The target is a DUF982 domain-containing protein from Rhizobiaceae.

Target sequence: MKLTRWTEPVEVNFDTTNKNVIAGPFDALALLTEDWPHTRGLNFVRARSACRAALDGRKSPEEARKCFEDAVSEARRQKPH

Starting nanobody, numbered sequentially along the chain: EVQLVESGGGVVQPGRSLRLSCAASGFISNVLFMSWVRQAPGKGLEWIGDIGPDGDTDYNPSLKSLVTISRDDSTNTLYLQMNSLRAEDTAIYYCAKFYISGGRPAILWGKGTLVTVSS

Predicted starting complex, target first:
Amino acid sequence: MKLTRWTEPVEVNFDTTNKNVIAGPFDALALLTEDWPHTRGLNFVRARSACRAALDGRKSPEEARKCFEDAVSEARRQKPH
Amino acid sequence: EVQLVESGGGVVQPGRSLRLSCAASGFISNVLFMSWVRQAPGKGLEWIGDIGPDGDTDYNPSLKSLVTISRDDSTNTLYLQMNSLRAEDTAIYYCAKFYISGGRPAILWGKGTLVTVSS
């Protein structure tokens, strides 16, 4: 298992009182698996698969980062502020 | 010490099916996903597929029509069903669990089970 960190972490802030700074595919997968908000759309599924692939060395960590950002954006659009 | 033990390997004829099992010798909490991989003689590791806690699966596209990954939560056992076996499916097959231990990532690998497809 490769614990590669992303060049630039992703800030995940589903409300204004908490910030999660996600530094790589492992932390992203943990969030996707345990604490993800209620909506699990197409980008959620893609991010989960991409983070698994990055941990296996089948995809670059940066590809997984892009997929994870898309999942975060998807979750924000489906959750009113 | 928890170990993963694969079983069900052996010699089979081309065109037949085979189901492999992967059992844990103890409890592992906080599993993120489980994988099957294989290594043919003289080759690198080849990913077969993953299964997550919800039963969600991902497969290597080149193998997707030939394999199915499943699990039985009551027996804590992971399965790999392989159909229409070919000589190139000869390999050592490994299972792995990716999990969190003490807030840190961890992998547990099985020791492998040999499958030989031969007429």

All the structures and binding effects that follow are computed predictions, not measurements.

## Design 1

The Phe33→Gln, Asp54→Thr form of the binder is predicted to grip the target far less tightly. In the starting nanobody, our first template, Phe33 in CDR1 rests against target Leu29 and Arg52, while Asp54 in CDR2 pairs with target Arg40. The mutant has no reliable pose, perhaps because it gives up an aromatic surface and a charge together.

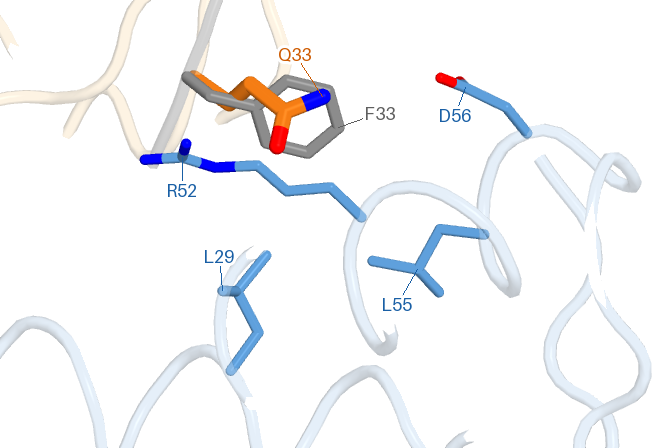
Phe33→Gln on the template's pose, with the old side chain gray, the new one orange, and target residues including Leu29 and Arg52 blue. In every panel, a dashed line is a polar contact in that particular model; the text follows the consensus of the predictions, so the two can differ.

## Design 2

Predicted affinity following Phe33→Gln, Pro53→Gln and Ala106→Tyr turns out much lower. The binder again loses its ring at 33, along with the proline that leans on target Thr33, and gains bulk where Ala106 only grazes target Met1. No convincing complex emerges, and we cannot separate the three effects.

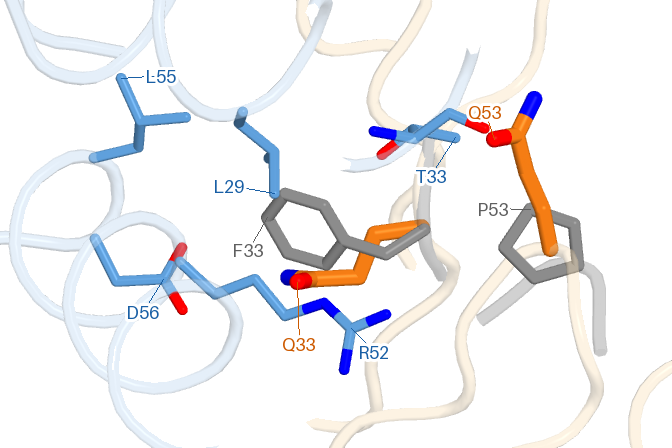
Phe33→Gln and Pro53→Gln on the template's pose, near target Leu29, Thr33 and Arg52.

## Design 3

It is Asp50→Tyr and Asp56→Trp that we consider next: modelled binding worsens sharply. In the template, binder Asp50 forms a salt bridge with target Arg58, and binder Asp56 with target Arg48 and Arg52. Large neutral rings cannot supply that charge pairing, which may be why the mutant finds no settled position.

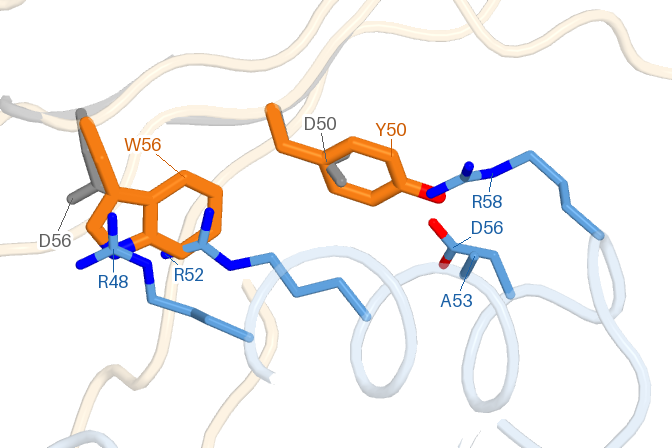
Asp50→Tyr and Asp56→Trp on the template's pose, near target Arg48, Arg52 and Arg58.

## Design 4

The Leu32→Gln, Ile107→Trp binder is expected to hold the target much more loosely. Its Leu32 ordinarily nestles against target Phe26, Leu29 and Thr33, and its Ile107 against target Met1. A polar amide probably suits that greasy patch poorly, but without a trustworthy pose, the tryptophan is a suspect too.

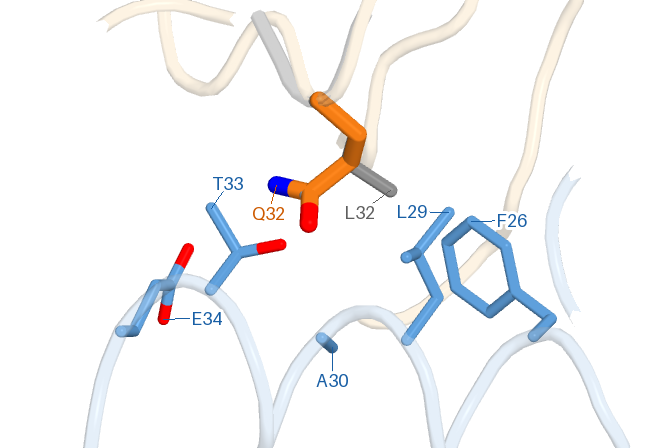
Leu32→Gln on the template's pose, facing target Phe26, Leu29 and Thr33.

## Design 5

Computed affinity after Asp56→Trp and Ala106→Leu comes out far lower, with no dependable pose. Binder Ala106 hardly reaches the target, whereas binder Asp56 engages two of its arginines. The lost acid is the simpler explanation, though crowding by either new side chain could contribute.

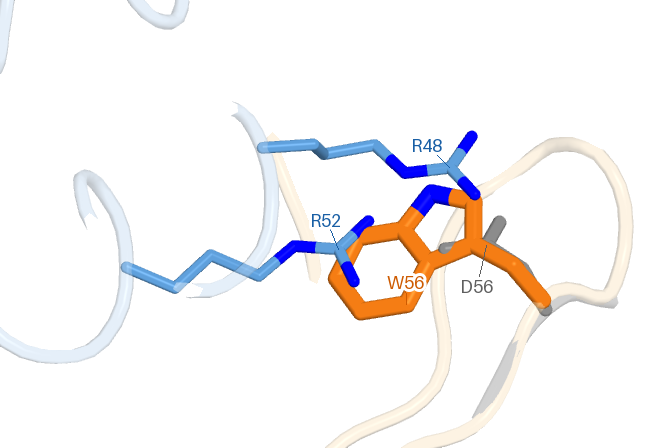
Asp56→Trp on the template's pose, beside target Arg48 and Arg52.

## Design 6

Now it is the turn of Asp50→Gln and Ile107→Asp: predicted binding worsens greatly. Binder Asp50 sits near target Asp56, so neutralizing it might relieve repulsion, but it also forfeits the salt bridge to target Arg58. Meanwhile, a charge replaces the hydrocarbon touching target Met1. The resulting complex is too uncertain to tell us which matters more.

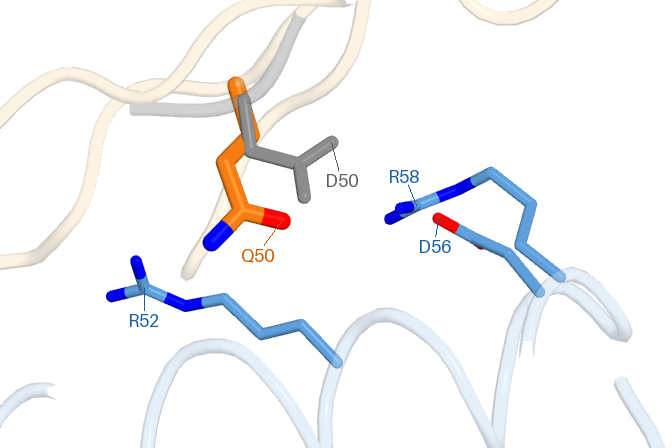
Asp50→Gln on the template's pose, near target Arg52, Asp56 and Arg58.

## Design 7

The Phe33→Leu, Gly52→Ile, Ile107→His form is predicted to grip less tightly. Leucine keeps binder position 33 hydrophobic but lacks the flat ring, isoleucine adds bulk where glycine just brushes target Arg52, and histidine is a more polar partner for target Met1. Any of these could hurt, and the mutant cannot be placed with confidence.

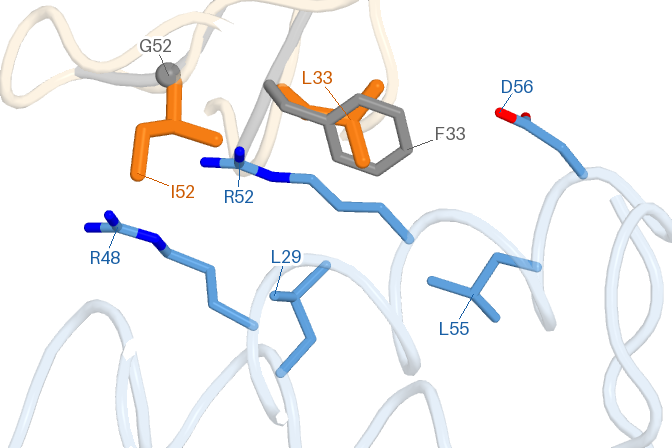
Phe33→Leu and Gly52→Ile on the template's pose, near target Leu29, Arg48 and Arg52.

## Design 8

Modelled affinity following Asp58→Ser, Pro105→Phe and Ile107→Gly turns out far lower. In the template, binder Asp58 hydrogen-bonds to target Ser49 and pairs with target Arg52. Over in CDR3, Pro105 lies against target Met1, Leu3 and Phe26, with Ile107 also on Met1. Disturbing both regions at once may explain why no clear pose remains.

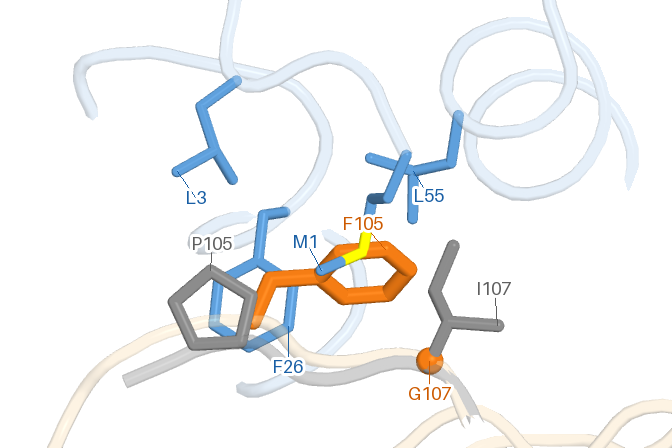
Pro105→Phe and Ile107→Gly on the template's pose, near target Met1, Leu3 and Phe26.

## Design 9

It is Phe33→Tyr, Gly52→Asp and Pro105→Leu whose consequences we see here: predicted binding improves greatly. Binder Tyr33 keeps the ring against target Leu29 and Arg52 and adds a hydrogen bond to target Asp56. Binder Asp52 forms salt bridges with target Arg48 and Arg52, where glycine offers almost nothing. Of the proline's target partners, Leu105 keeps only Phe26.

The neighbors adjust too. Binder Asp50 gains a salt bridge to target Arg52 as binder Asp56 loses its own, and binder Ile100 reaches target Ala30. The new polar contacts plausibly drive the gain, although no mutation is tested alone. All three carry forward as the new template.

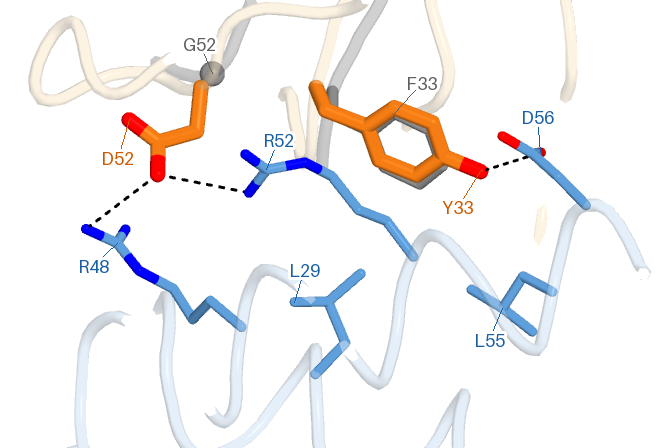
Phe33→Tyr and Gly52→Asp with target Leu29, Arg48, Arg52 and Asp56.

## Design 10

The Asp52→Ala, Ile107→Val form of this template is expected to grip far less tightly, and its placement becomes uncertain. Binder Ile107 has no consistent partner in the template, so suspicion falls on the alanine, which cannot pair with target Arg48 and Arg52.

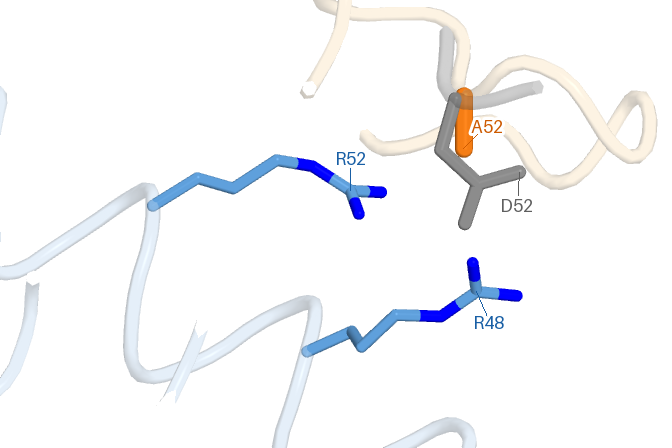
Asp52→Ala on the template's pose, beside target Arg48 and Arg52.

## Design 11

Predicted affinity after Ser35→Thr and Asp50→Tyr is much lower. Binder Ser35 makes no lasting contact, but binder Asp50 now bridges target Arg52 and Arg58. A bulky neutral ring likely disrupts that network, though we have no reliable structure to confirm it.

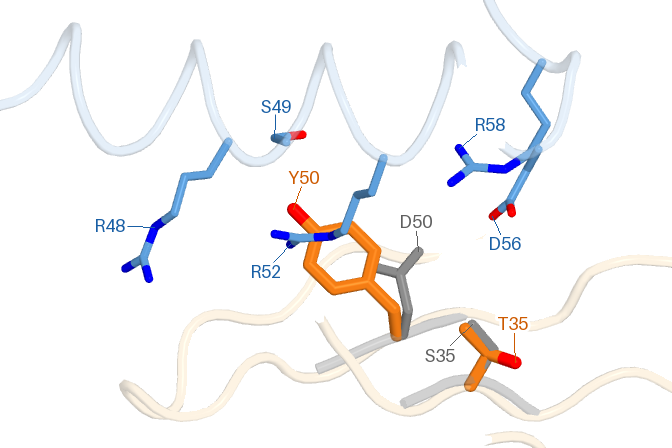
Asp50→Tyr and Ser35→Thr on the template's pose, near target Arg52, Asp56 and Arg58.

## Design 12

Next it is Asn30→His and Met34→Thr, both in CDR1: modelled binding improves. Where the asparagine only skims target Glu34, the larger histidine lies against it and makes a hydrogen bond. Binder Ile107 also regains its contact with target Met1. Binder position 34 has no steady partner before or after, so histidine is the likelier contributor, though threonine could act indirectly. Both mutations join the template.

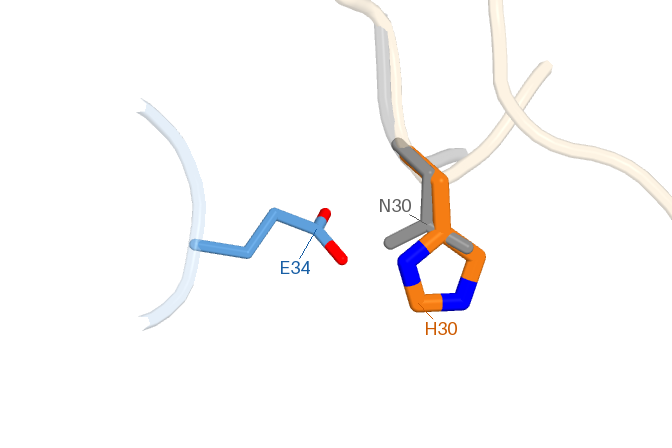
Asn30→His beside target Glu34.

## Design 13

The His30→Asn, Tyr33→Phe, Asp52→Ala binder is predicted to hold on far more weakly. These mutations remove the groups that hydrogen-bond to target Glu34 and Asp56, plus an acid serving target Arg48 and Arg52. Losing three polar anchors could well account for the lack of a definite pose.

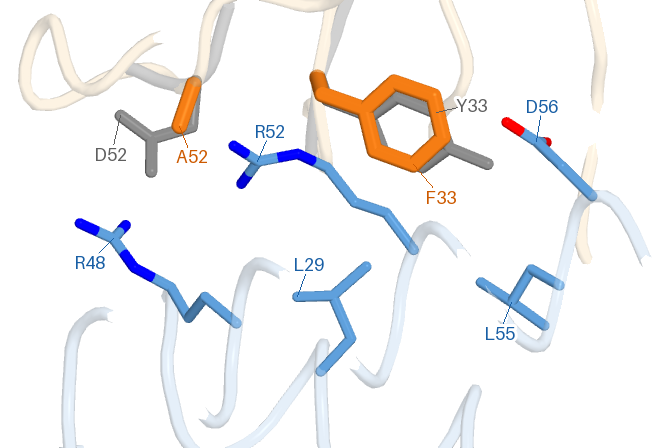
Tyr33→Phe and Asp52→Ala on the template's pose, near target Arg48, Arg52 and Asp56.

## Design 14

Computed affinity following Tyr33→Phe, Asp52→Gly and Leu105→Pro turns out lower. This undoes design 9 while keeping binder His30 and Thr34, and here we can inspect the contacts. Binder Phe33 still meets target Leu29 and Arg52 but cannot hydrogen-bond to target Asp56, and binder Gly52 makes neither of the aspartate's salt bridges. Binder Pro105 recovers target Met1, and binder Asp56 pairs with target Arg52 again, but apparently that is not enough.

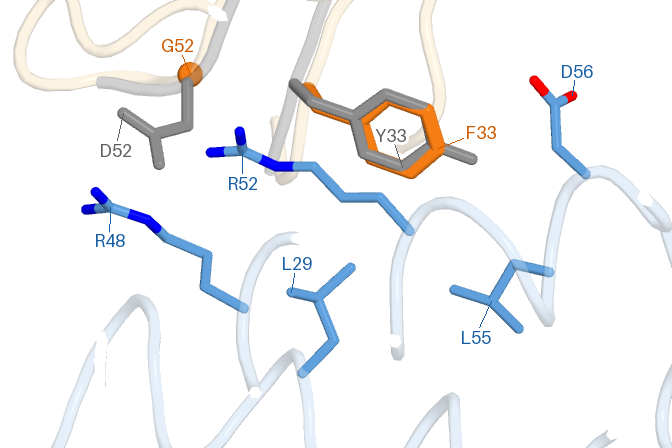
Tyr33→Phe and Asp52→Gly with target Leu29, Arg48, Arg52 and Asp56.

## Design 15

It is Ser35→Asn, Thr57→Gln and Arg104→Met that we follow now: predicted binding worsens severely. The three original binder residues only graze target Asp56, Arg52 and Phe26, respectively. The mutant docks differently, with Asn35 brushing target Val45 and the other two making no regular contact. Such light contacts do not explain so large a loss.

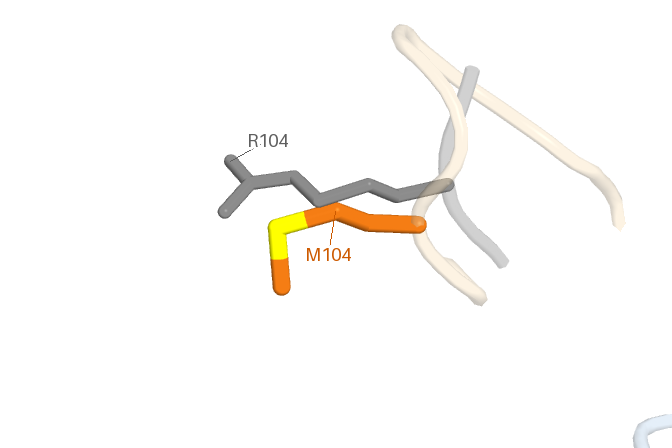
Arg104→Met, with the template laid onto the mutant's pose and no target residue near enough to draw.

## Design 16

The Asp50→Gln, Asp58→Gln form is expected to grip much less tightly and has no well-defined pose. Both binder acids pair with target Arg52, and Asp50 also with target Arg58. Glutamine can still hydrogen-bond, so the result suggests that charge, or aspartate's shorter reach, matters here.

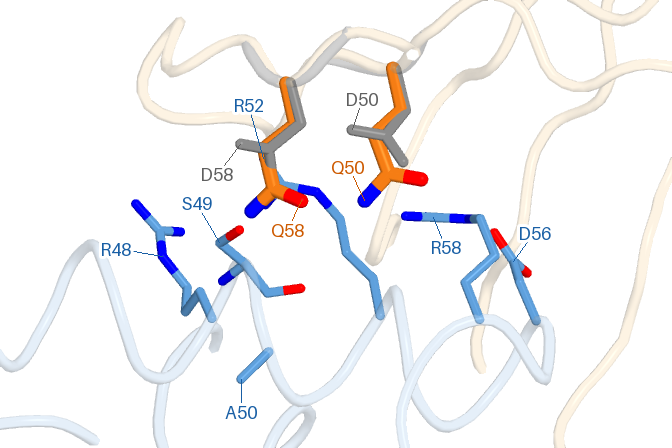
Asp50→Gln and Asp58→Gln on the template's pose, near target Ser49, Arg52 and Arg58.

## Design 17

Modelled affinity after Val31→Asn and Asp58→Glu comes out far lower. Glutamate keeps the charge, but its extra carbon may spoil the fit to target Ser49 and Arg52. Binder Val31 scarcely meets target Thr33, yet replacing it could reshape CDR1. With the pose unresolved, both readings stay open.

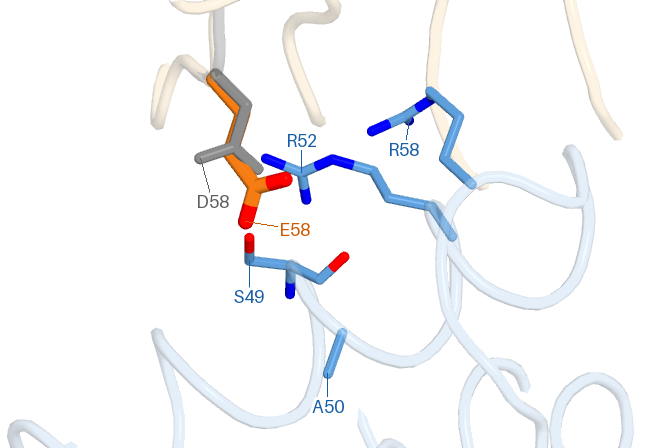
Asp58→Glu on the template's pose, near target Ser49 and Arg52.

## Design 18

Here it is His30→Gly and Tyr33→Phe: computed binding worsens sharply, leaving no credible pose. The binder loses the groups that hydrogen-bond to target Glu34 and Asp56. Since Phe33 still allows a defined complex in design 14, the flexible glycine may share the blame.

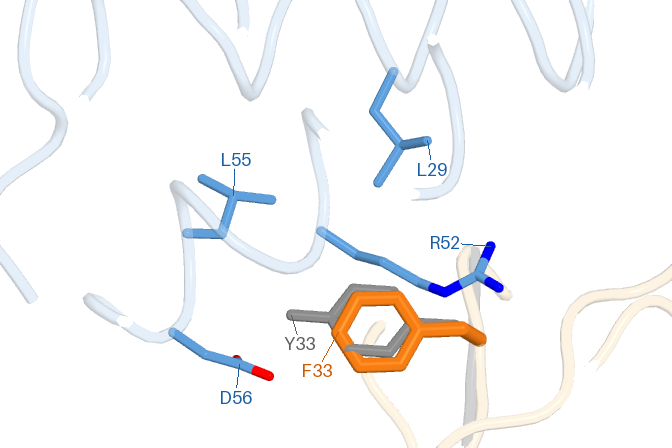
Tyr33→Phe on the template's pose, near target Leu29, Arg52 and Asp56.

## Design 19

The Tyr33→His, Asp50→Glu, Leu105→Asp form is predicted to grip far less tightly. We get no firm pose, but the template suggests three difficulties. Histidine may fall short of target Asp56, glutamate may fit the target's arginines poorly, and aspartate puts a charge where leucine touches target Leu3 and Phe26.

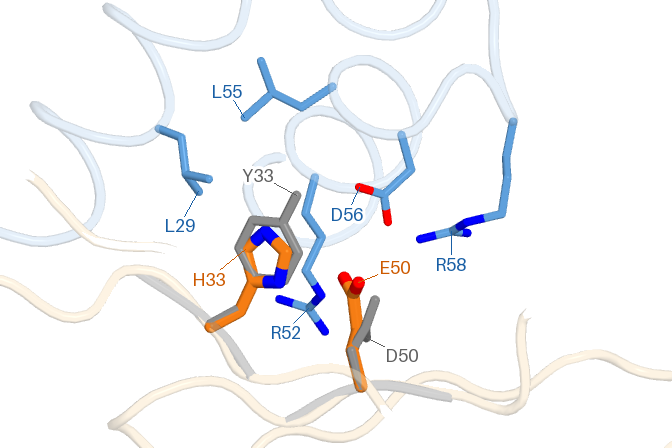
Asp50→Glu and Tyr33→His on the template's pose, near target Arg52, Asp56 and Arg58.

## What this target wants

The best binder overall is design 12, predicted to bind far better than the start through a confidently modelled interface. It carries Asn30→His, Phe33→Tyr, Met34→Thr, Gly52→Asp and Pro105→Leu.

Its sequence: EVQLVESGGGVVQPGRSLRLSCAASGFISHVLYTSWVRQAPGKGLEWIGDIDPDGDTDYNPSLKSLVTISRDDSTNTLYLQMNSLRAEDTAIYYCAKFYISGGRLAILWGKGTLVTVSS

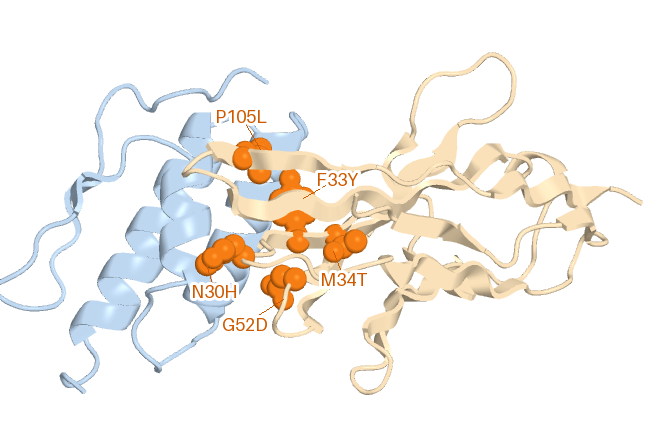
The whole final complex, with the target pale blue, the binder pale orange, and side chains that differ from the start as orange spheres.

The predictions favor an acidic CDR2, with aspartates at binder positions 50, 52, 54, 56 and 58 facing target Arg40, Arg48, Arg52 and Arg58. In CDR1, they favor rings that both pack and hydrogen-bond: Tyr33 reaching target Asp56, and His30 reaching target Glu34. They also favor hydrophobic side chains at binder positions 32, 100, 105 and 107, covering target Met1, Leu3, Phe26, Leu29 and Ala30, while the binder's framework Trp47 rests on target Arg58.

They argue against neutralizing or lengthening those aspartates, giving up the six-membered ring at binder position 33, or putting polar groups against the target's hydrophobic patch. Because every design changes several residues, this overall pattern is better supported than the verdict on any single mutation.